The site on this target, a head decoration protein from Cereibacter, poses a mixed chemical problem. Nonpolar side chains and exposed backbone lie among acidic and basic residues, so a binder has to cover oily surface while accommodating the charges around it.

Target sequence: MAPLIKPPSLGDLVKYELEPNFTRETVTLRAGTAYPLGAVLGLVATGPDAGRFAFAADEAETGETAAAAVLLEPVDATEGERRGTVLRRGPAILSRAELVFDPSLGDESQRAGRIAELTDLGLVVRETA

Starting design, a 63-residue minibinder: SMEELERELWDAFTRGFFRAMRRILDKFRPELSDEEKGEIILEAHLEEAPPFQEFLRELRRRQ

The two are predicted to dock like this:
């Protein structure tokens, strides 16, 4: 008998949110990746995908290096750009355990740097499970 | 649109508040963790949110 694995839920990620009408936006995610709920996203600044969101990455010539949003639903954009709902600003409290970082952010200091950027948006990250 | 303006003003209020407060806490309370700083700023922001929401409601009424 295979073990059950509970998929991540929005309630596990977002612990508090004052006003979703102000804090949430629908954005376009850059093609080529499946983005999980809780993905830490950056804004693509230059190139053909400017204005799209993608994983905030360590070194990106197109500018998506700073954390700019957190994805609130899974979005599979592997075969084309897709729309998704993100947390764009606070006040909100997020679970640290439920955040998903791009693999290029393998160092804890790189991840902490993105969390500080989320805090500057009013997205406070809580370590408690 | 008025809704878009309100969202932009909320963004400026929230982002500006958090960034300024973190800079001050980093300078004067460097012993606090990032989580502690975030929680303190959030609590302060929530105290200021009702008057800011009233400002937004007043702005809408003038339209």
């Amino acid at each position: 008998m295979a073990p059950l694995i509970k998929p991540p839920s929005l309630g596990d990620l977002v612990k508090y949110e004052l006003e979703p009408n102000f804090t949430r936006e629908t954005v376009t995610l850059r093609a080529g990746t499946a983005y999980p709920l809780g993905a830490v996203l950056g804004l693509v600044a230059t190139g053909p995908d400017a204005g799209r969101f993608a994983f905030a990455a360590d070194e990106a010539e197109t500018g998506e290096t700073a954390a700019a949003a957190v994805l609130l639903e899974p979005v599979d954009a592997t075969e084309g750009e897709r729309r998704g709902t993100v947390l764009r600003r606070g006040p909100a409290i997020l679970s640290r355990a439920e955040l998903v970082f791009d693999p290029s952010l393998g160092d804890e200091s790189q991840r902490a740097g993105r969390i500080a950027e989320l805090t500057d948006l009013g997205l406070v990250v809580r370590e408690t499970a | 649109s008025m809704e878009e303006l309100e969202r932009e003003l909320w963004d400026a209020f929230t982002r500006g508040f958090f960034r300024a407060m973190r800079r001050i806490l980093d300078k004067f309370r460097p012993e606090l963790s990032d989580e502690e700083k975030g929680e303190i700023i959030l609590e302060a922001h929530l105290e200021e949110a009702p008057p800011f929401q009233e400002f937004l409601r007043e702005l809408r009424r003038r339209q």

The structures and binding effects described here are all computed, and none has been measured. The binder faces the target with two helices, and each variant is made from, and compared with, the best design so far.

## Position 53

What does Q53K, in binder helix 2, do? The predicted effect is neutral. Q53 only grazes target E19, whereas lysine rests against it and forms a salt bridge. Meanwhile binder L42 loses contact with target V124, which may offset the gain. The starting design stays.

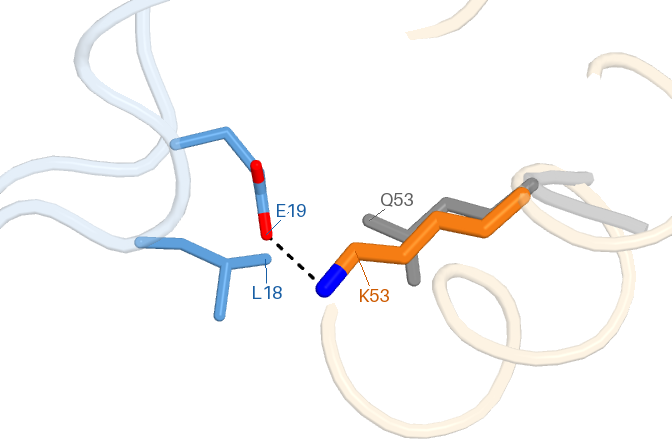
Q53K near target L18 and E19, with the old side chain gray, the new one orange and target residues blue, as in all close-ups. Here and below, any dashes link polar atoms that lie close in one sampled model; the text counts only contacts that most of the models share.

## Position 18

How does F18M in helix 1 fare? It is predicted to bind far more weakly. F18 lies across target T119, D120, G122 and V124, and with methionine the binder cannot be placed reliably. A flexible chain probably cannot replace the broad, flat ring, so F18 stays.

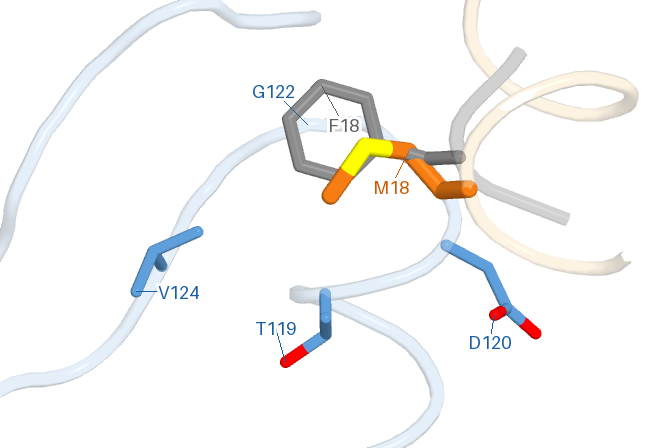
F18M with target T119, D120, G122 and V124.

## Positions 7 and 56

What follows from R7G in helix 1 with L56I in helix 2? The modelled interaction gets much weaker, and both are dropped. R7 rests on target E25, though near the like-charged R89, and L56 rests on target F22. Neither replacement keeps a steady contact. Glycine and β-branched isoleucine also suit helices less well, so either could be responsible.

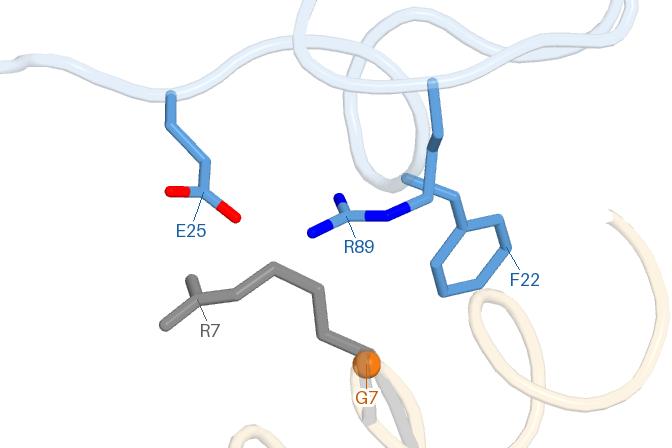
R7G with target F22, E25 and R89.

## Position 42

What is the effect of L42Y in helix 2? It is predicted to be strongly deleterious. L42 sits on the nonpolar patch of target P91, I93 and V124, and the tyrosine variant has no dependable binding arrangement. The larger ring and its hydroxyl probably fit this patch poorly. Leucine stays.

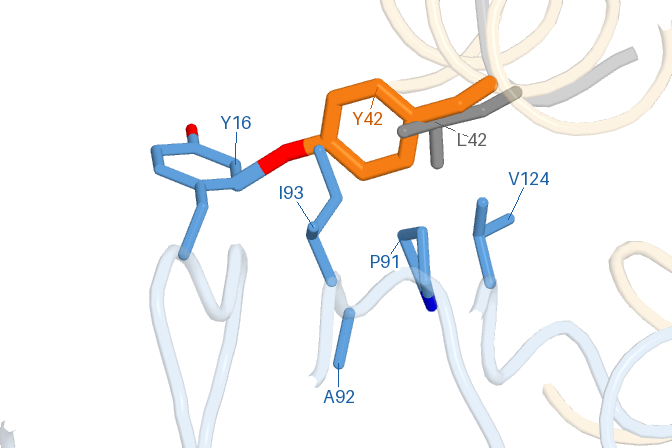
L42Y with target Y16, P91, A92, I93 and V124.

## Positions 18 and 19

How do F18Q and R19V combine in helix 1? The pair is predicted to bind far worse and is discarded. R19 only brushes target D120, while F18 covers the surface around it, and the new complex cannot be modelled with confidence. Losing the ring is a plausible cause, given F18M, but valine may contribute.

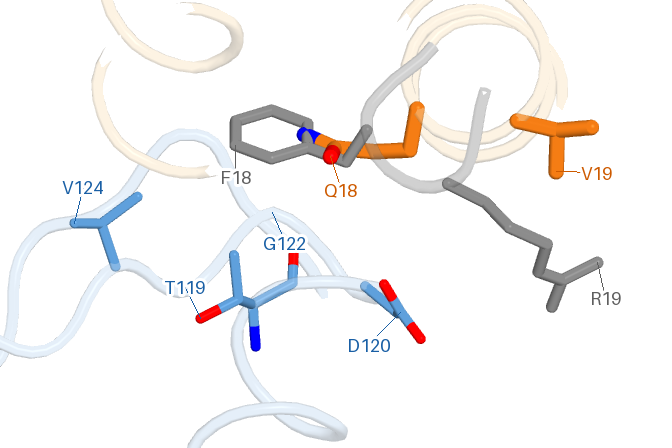
F18Q and R19V with target T119, D120, G122 and V124.

## Positions 42 and 46

What happens with L42A and L46A in helix 2? The predicted effect is strongly negative. Together the leucines cover target Y16, P91, I93 and V124, while the alanine variant finds no reliable placement. Methyl groups are probably too short to cover this surface, though the two losses cannot be separated. Both leucines remain.

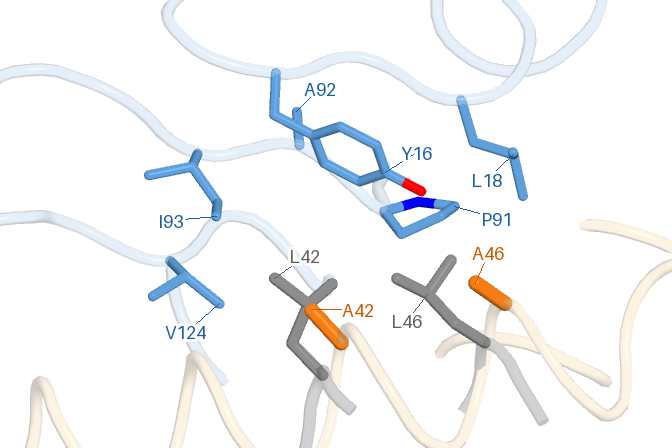
L42A and L46A with target Y16, L18, P91, A92, I93 and V124.

## Position 39

What does E39W in helix 2 bring? The modelled interaction gets weaker. E39 touches target V124 and forms a salt bridge with R126. Tryptophan lies against I93 and R126 but has no charge, suggesting that nonpolar contact does not repay the lost ion pair. E39 stays.

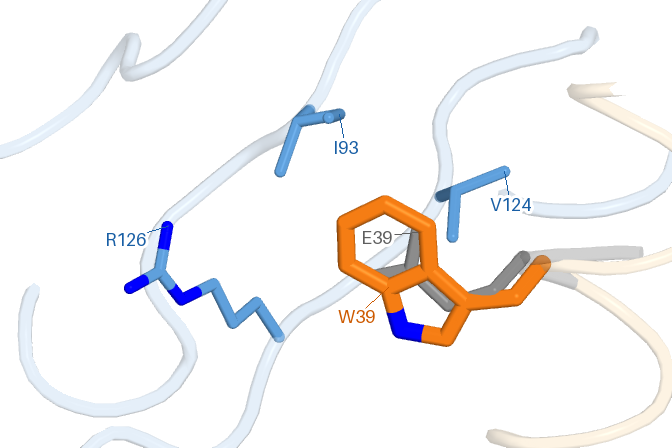
E39W with target I93, V124 and R126.

## Positions 11 and 18

How does helix 1 respond to D11N with F18P? The variant is predicted to bind far more weakly and is set aside. No trustworthy complex emerges. Asparagine lacks the charge behind D11's salt bridge to target R89, while proline removes the F18 ring and tends to break helices. Either could contribute.

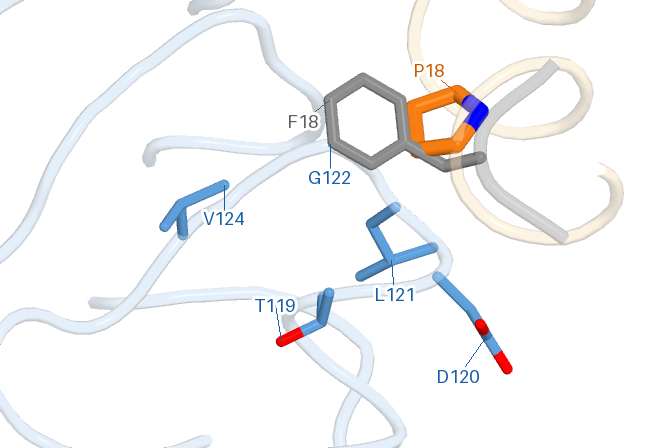
F18P, with the variant laid onto the earlier design's pose, beside target T119, D120, L121, G122 and V124.

## Position 38

What comes of G38A in helix 2? It is predicted to bind more tightly. Glycine scarcely reaches target T119 and V124, whereas alanine's methyl group settles on V124, which binder E39 no longer touches. Alanine probably fills a small gap and may steady the helix. This becomes the best design so far.

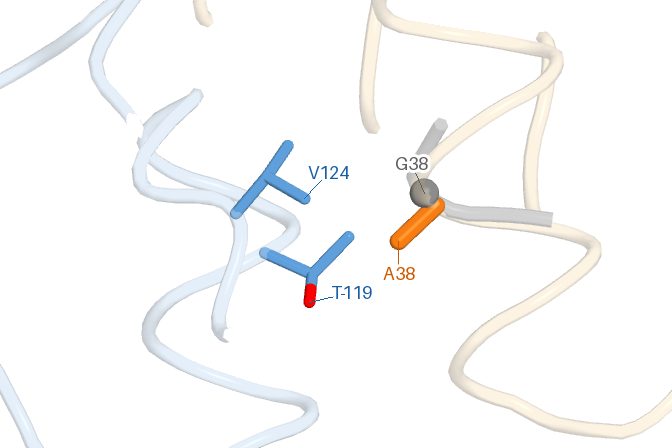
G38A with target T119 and V124.

## Positions 10 and 35

What about W10Y in helix 1 with E35D in helix 2? The predicted effect is strongly negative, and neither is kept. W10 contacts target L18, F22, R89 and P91 and hydrogen-bonds to the G90 backbone. Tyrosine keeps that bond but loses L18 and P91. Aspartate gives up E35's faint contact with target V125, R126 and E127.

Elsewhere, binder R7 gains a salt bridge to target E25, and binder A49 and P50 reach P91 and L18, while binder T14 and R19 lose G90 and D120. The smaller ring may shift the binder, but its role is not isolated.

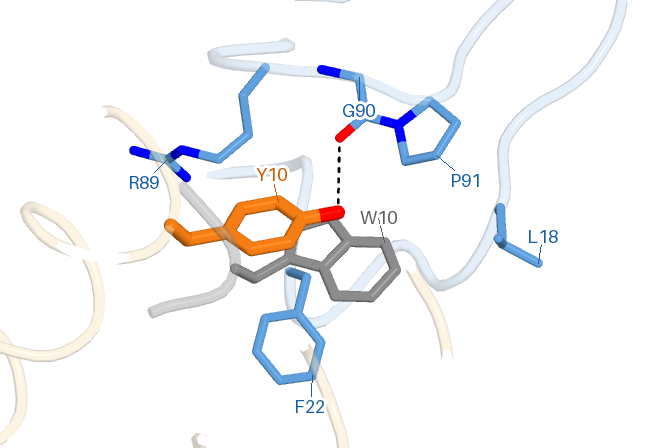
W10Y with target L18, F22, R89, G90 and P91.

## Positions 38 and 46

How do A38M and L46Q in helix 2 fare? They are predicted to be strongly deleterious and are dropped. A38 sits on target V124 and L46 on Y16, L18 and P91, but the variant's placement is uncertain. Methionine may crowd a small space, glutamine may be too polar for its surroundings, or both.

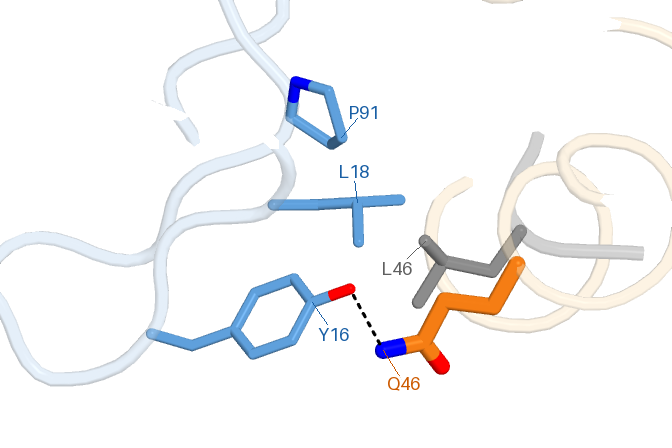
L46Q with target Y16, L18 and P91.

## Position 39 again

What does the shorter acid of E39D do? Predicted binding is essentially unchanged. Aspartate retains the salt bridge to target R126. Taken with E39W, this suggests that charge matters more here than length. The best design so far keeps E39.

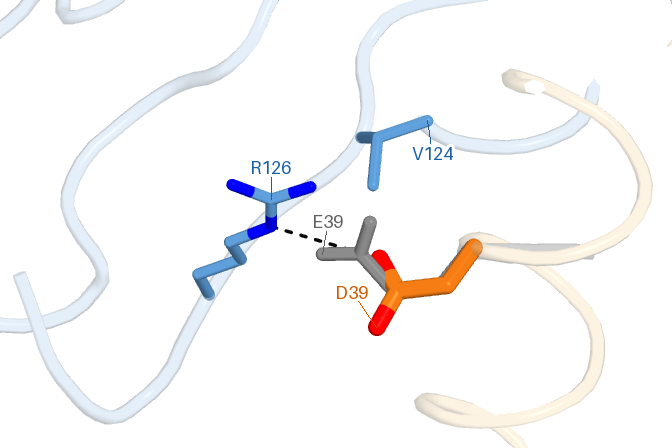
E39D with target V124 and R126.

## Position 6

How does E6H in helix 1 turn out? It is predicted to bind worse, so E6 stays. Both side chains just skim target F22, and the contacts do not explain the difference.

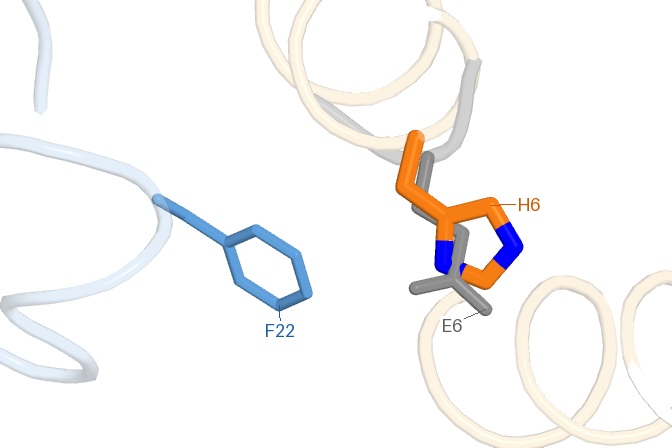
E6H with target F22.

## Positions 35 and 53

What results from E35R and Q53H in helix 2? The modelled interaction gets much weaker. Arginine loses E35's light contact with target V125, R126 and E127, while histidine rests on F22 instead of grazing E19. Repulsion between the new arginine and target R126 is possible, but neither mutation is tested alone. Both are discarded.

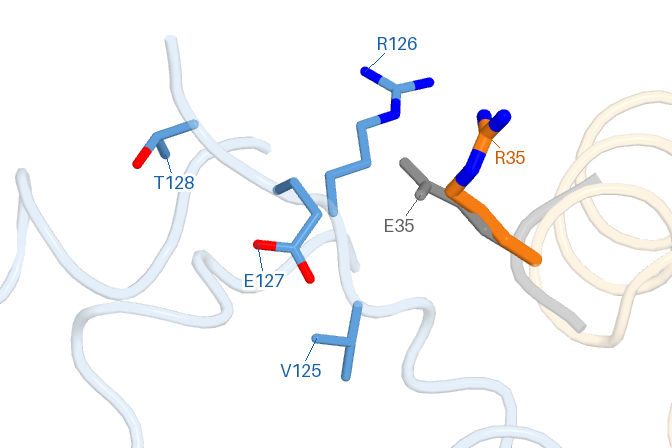
E35R with target V125, R126, E127 and T128.

## Position 6 again

And E6V in helix 1? The predicted effect is negative, although valine makes fuller contact with target F22. Since both histidine and valine lose ground, glutamate's charge or helix preference may matter more than that contact. E6 remains.

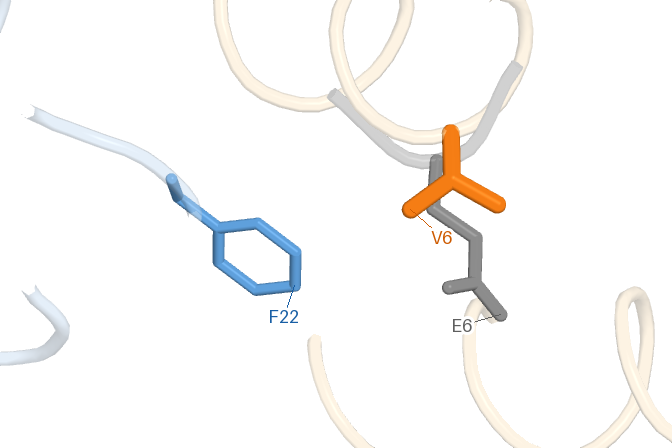
E6V with target F22.

## Positions 50 and 53

What happens when P50E accompanies Q53K in helix 2? The variant is predicted to bind better. K53 again forms a salt bridge with target E19, which binder W10 now also touches. Neither residue at position 50 has a steady target contact, but removing proline may regularize the helix and help position the lysine. Q53K alone was neutral, before G38A was present, and P50E is untested alone, so credit goes to the pair. Both join G38A in the best design so far.

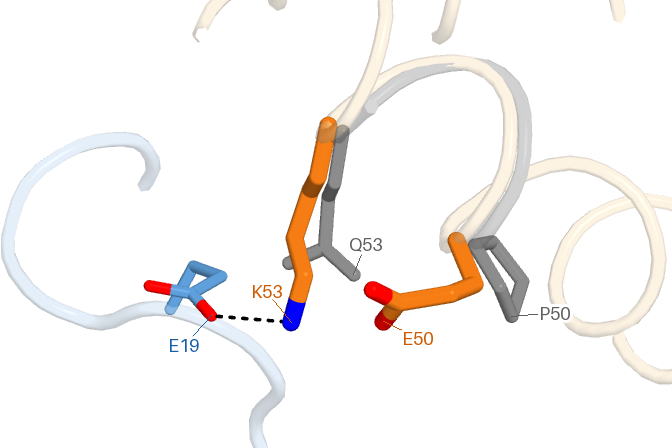
Q53K and P50E with target E19.

## Position 45

What does H45F in helix 2 change? It is predicted to be beneficial. Both rings rest on target P91, but the less polar phenylalanine is probably the better partner for proline's hydrocarbon ring. Binder L42 loses contact with P91, and binder R22 gains target T119. H45F is carried forward.

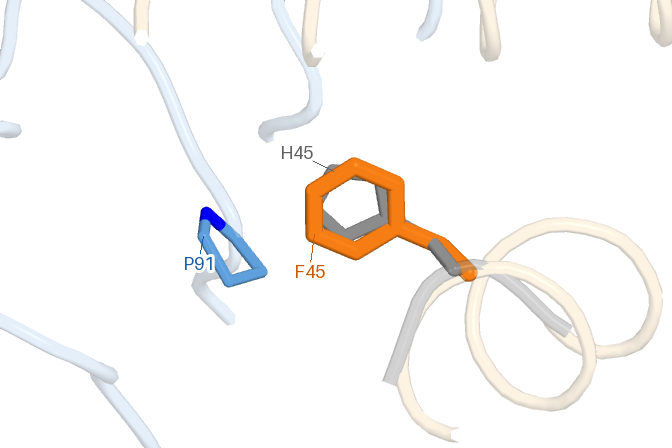
H45F with target P91.

## Positions 11 and 35

How does D11N in helix 1 pair with E35M in helix 2? The variant is predicted to bind more weakly, and neither is kept. Asparagine still touches target R89, but a hydrogen bond replaces the salt bridge. Methionine stays against target E127 but loses E35's hydrogen bond to its backbone. Either polar loss could account for the result.

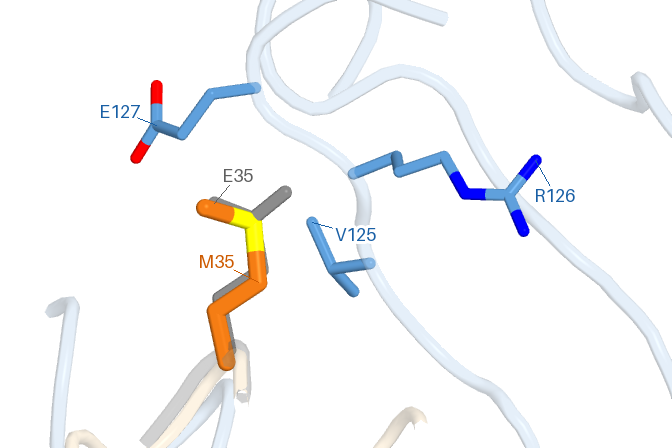
E35M with target V125, R126 and E127.

## The overall best design

The best design carries G38A, H45F, P50E and Q53K. It is predicted to bind far better than the start, and its interface is modelled with confidence.

Final sequence: SMEELERELWDAFTRGFFRAMRRILDKFRPELSDEEKAEIILEAFLEEAEPFKEFLRELRRRQ

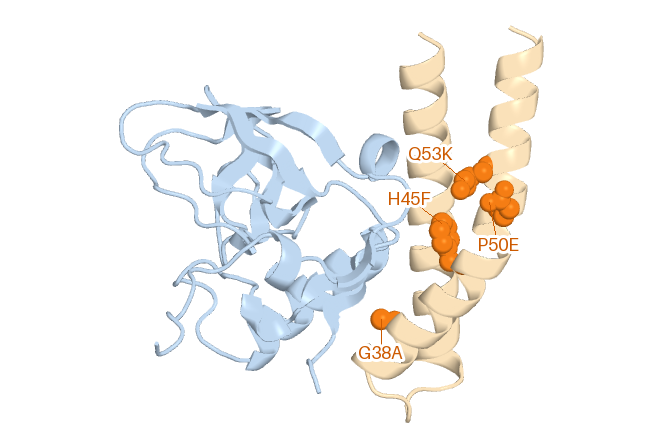
The final complex, with the target pale blue, the binder pale orange and side chains that differ from the start as orange spheres.

## What this target wants

The predictions favor closely fitted nonpolar side chains on helix 2: alanine at 38 against target V124, leucine at 42 on I93 and V124, phenylalanine at 45 on P91, and leucine at 46 on Y16 and P91. On helix 1 they favor phenylalanine at 18, over target T119, D120 and G122. Tryptophan at 10, spanning target F22, R89 and P91 and bonding to G90, also appears preferred, though it was changed only in a pair.

Around these, the predictions favor complementary charges: an acid of either length at 39 for target R126, and lysine at 53 for E19 when combined with glutamate at 50. The final model also pairs binder R7, D11 and R22 with target E25, R89 and D120, and bonds binder E35 to the E127 backbone, although their individual contributions are untested.

The predictions argue against replacing the ring at 18, putting tyrosine at 42, trimming both leucines to alanine, or giving up the acids at 6 and 39. An added contact alone does not ensure a better predicted binder.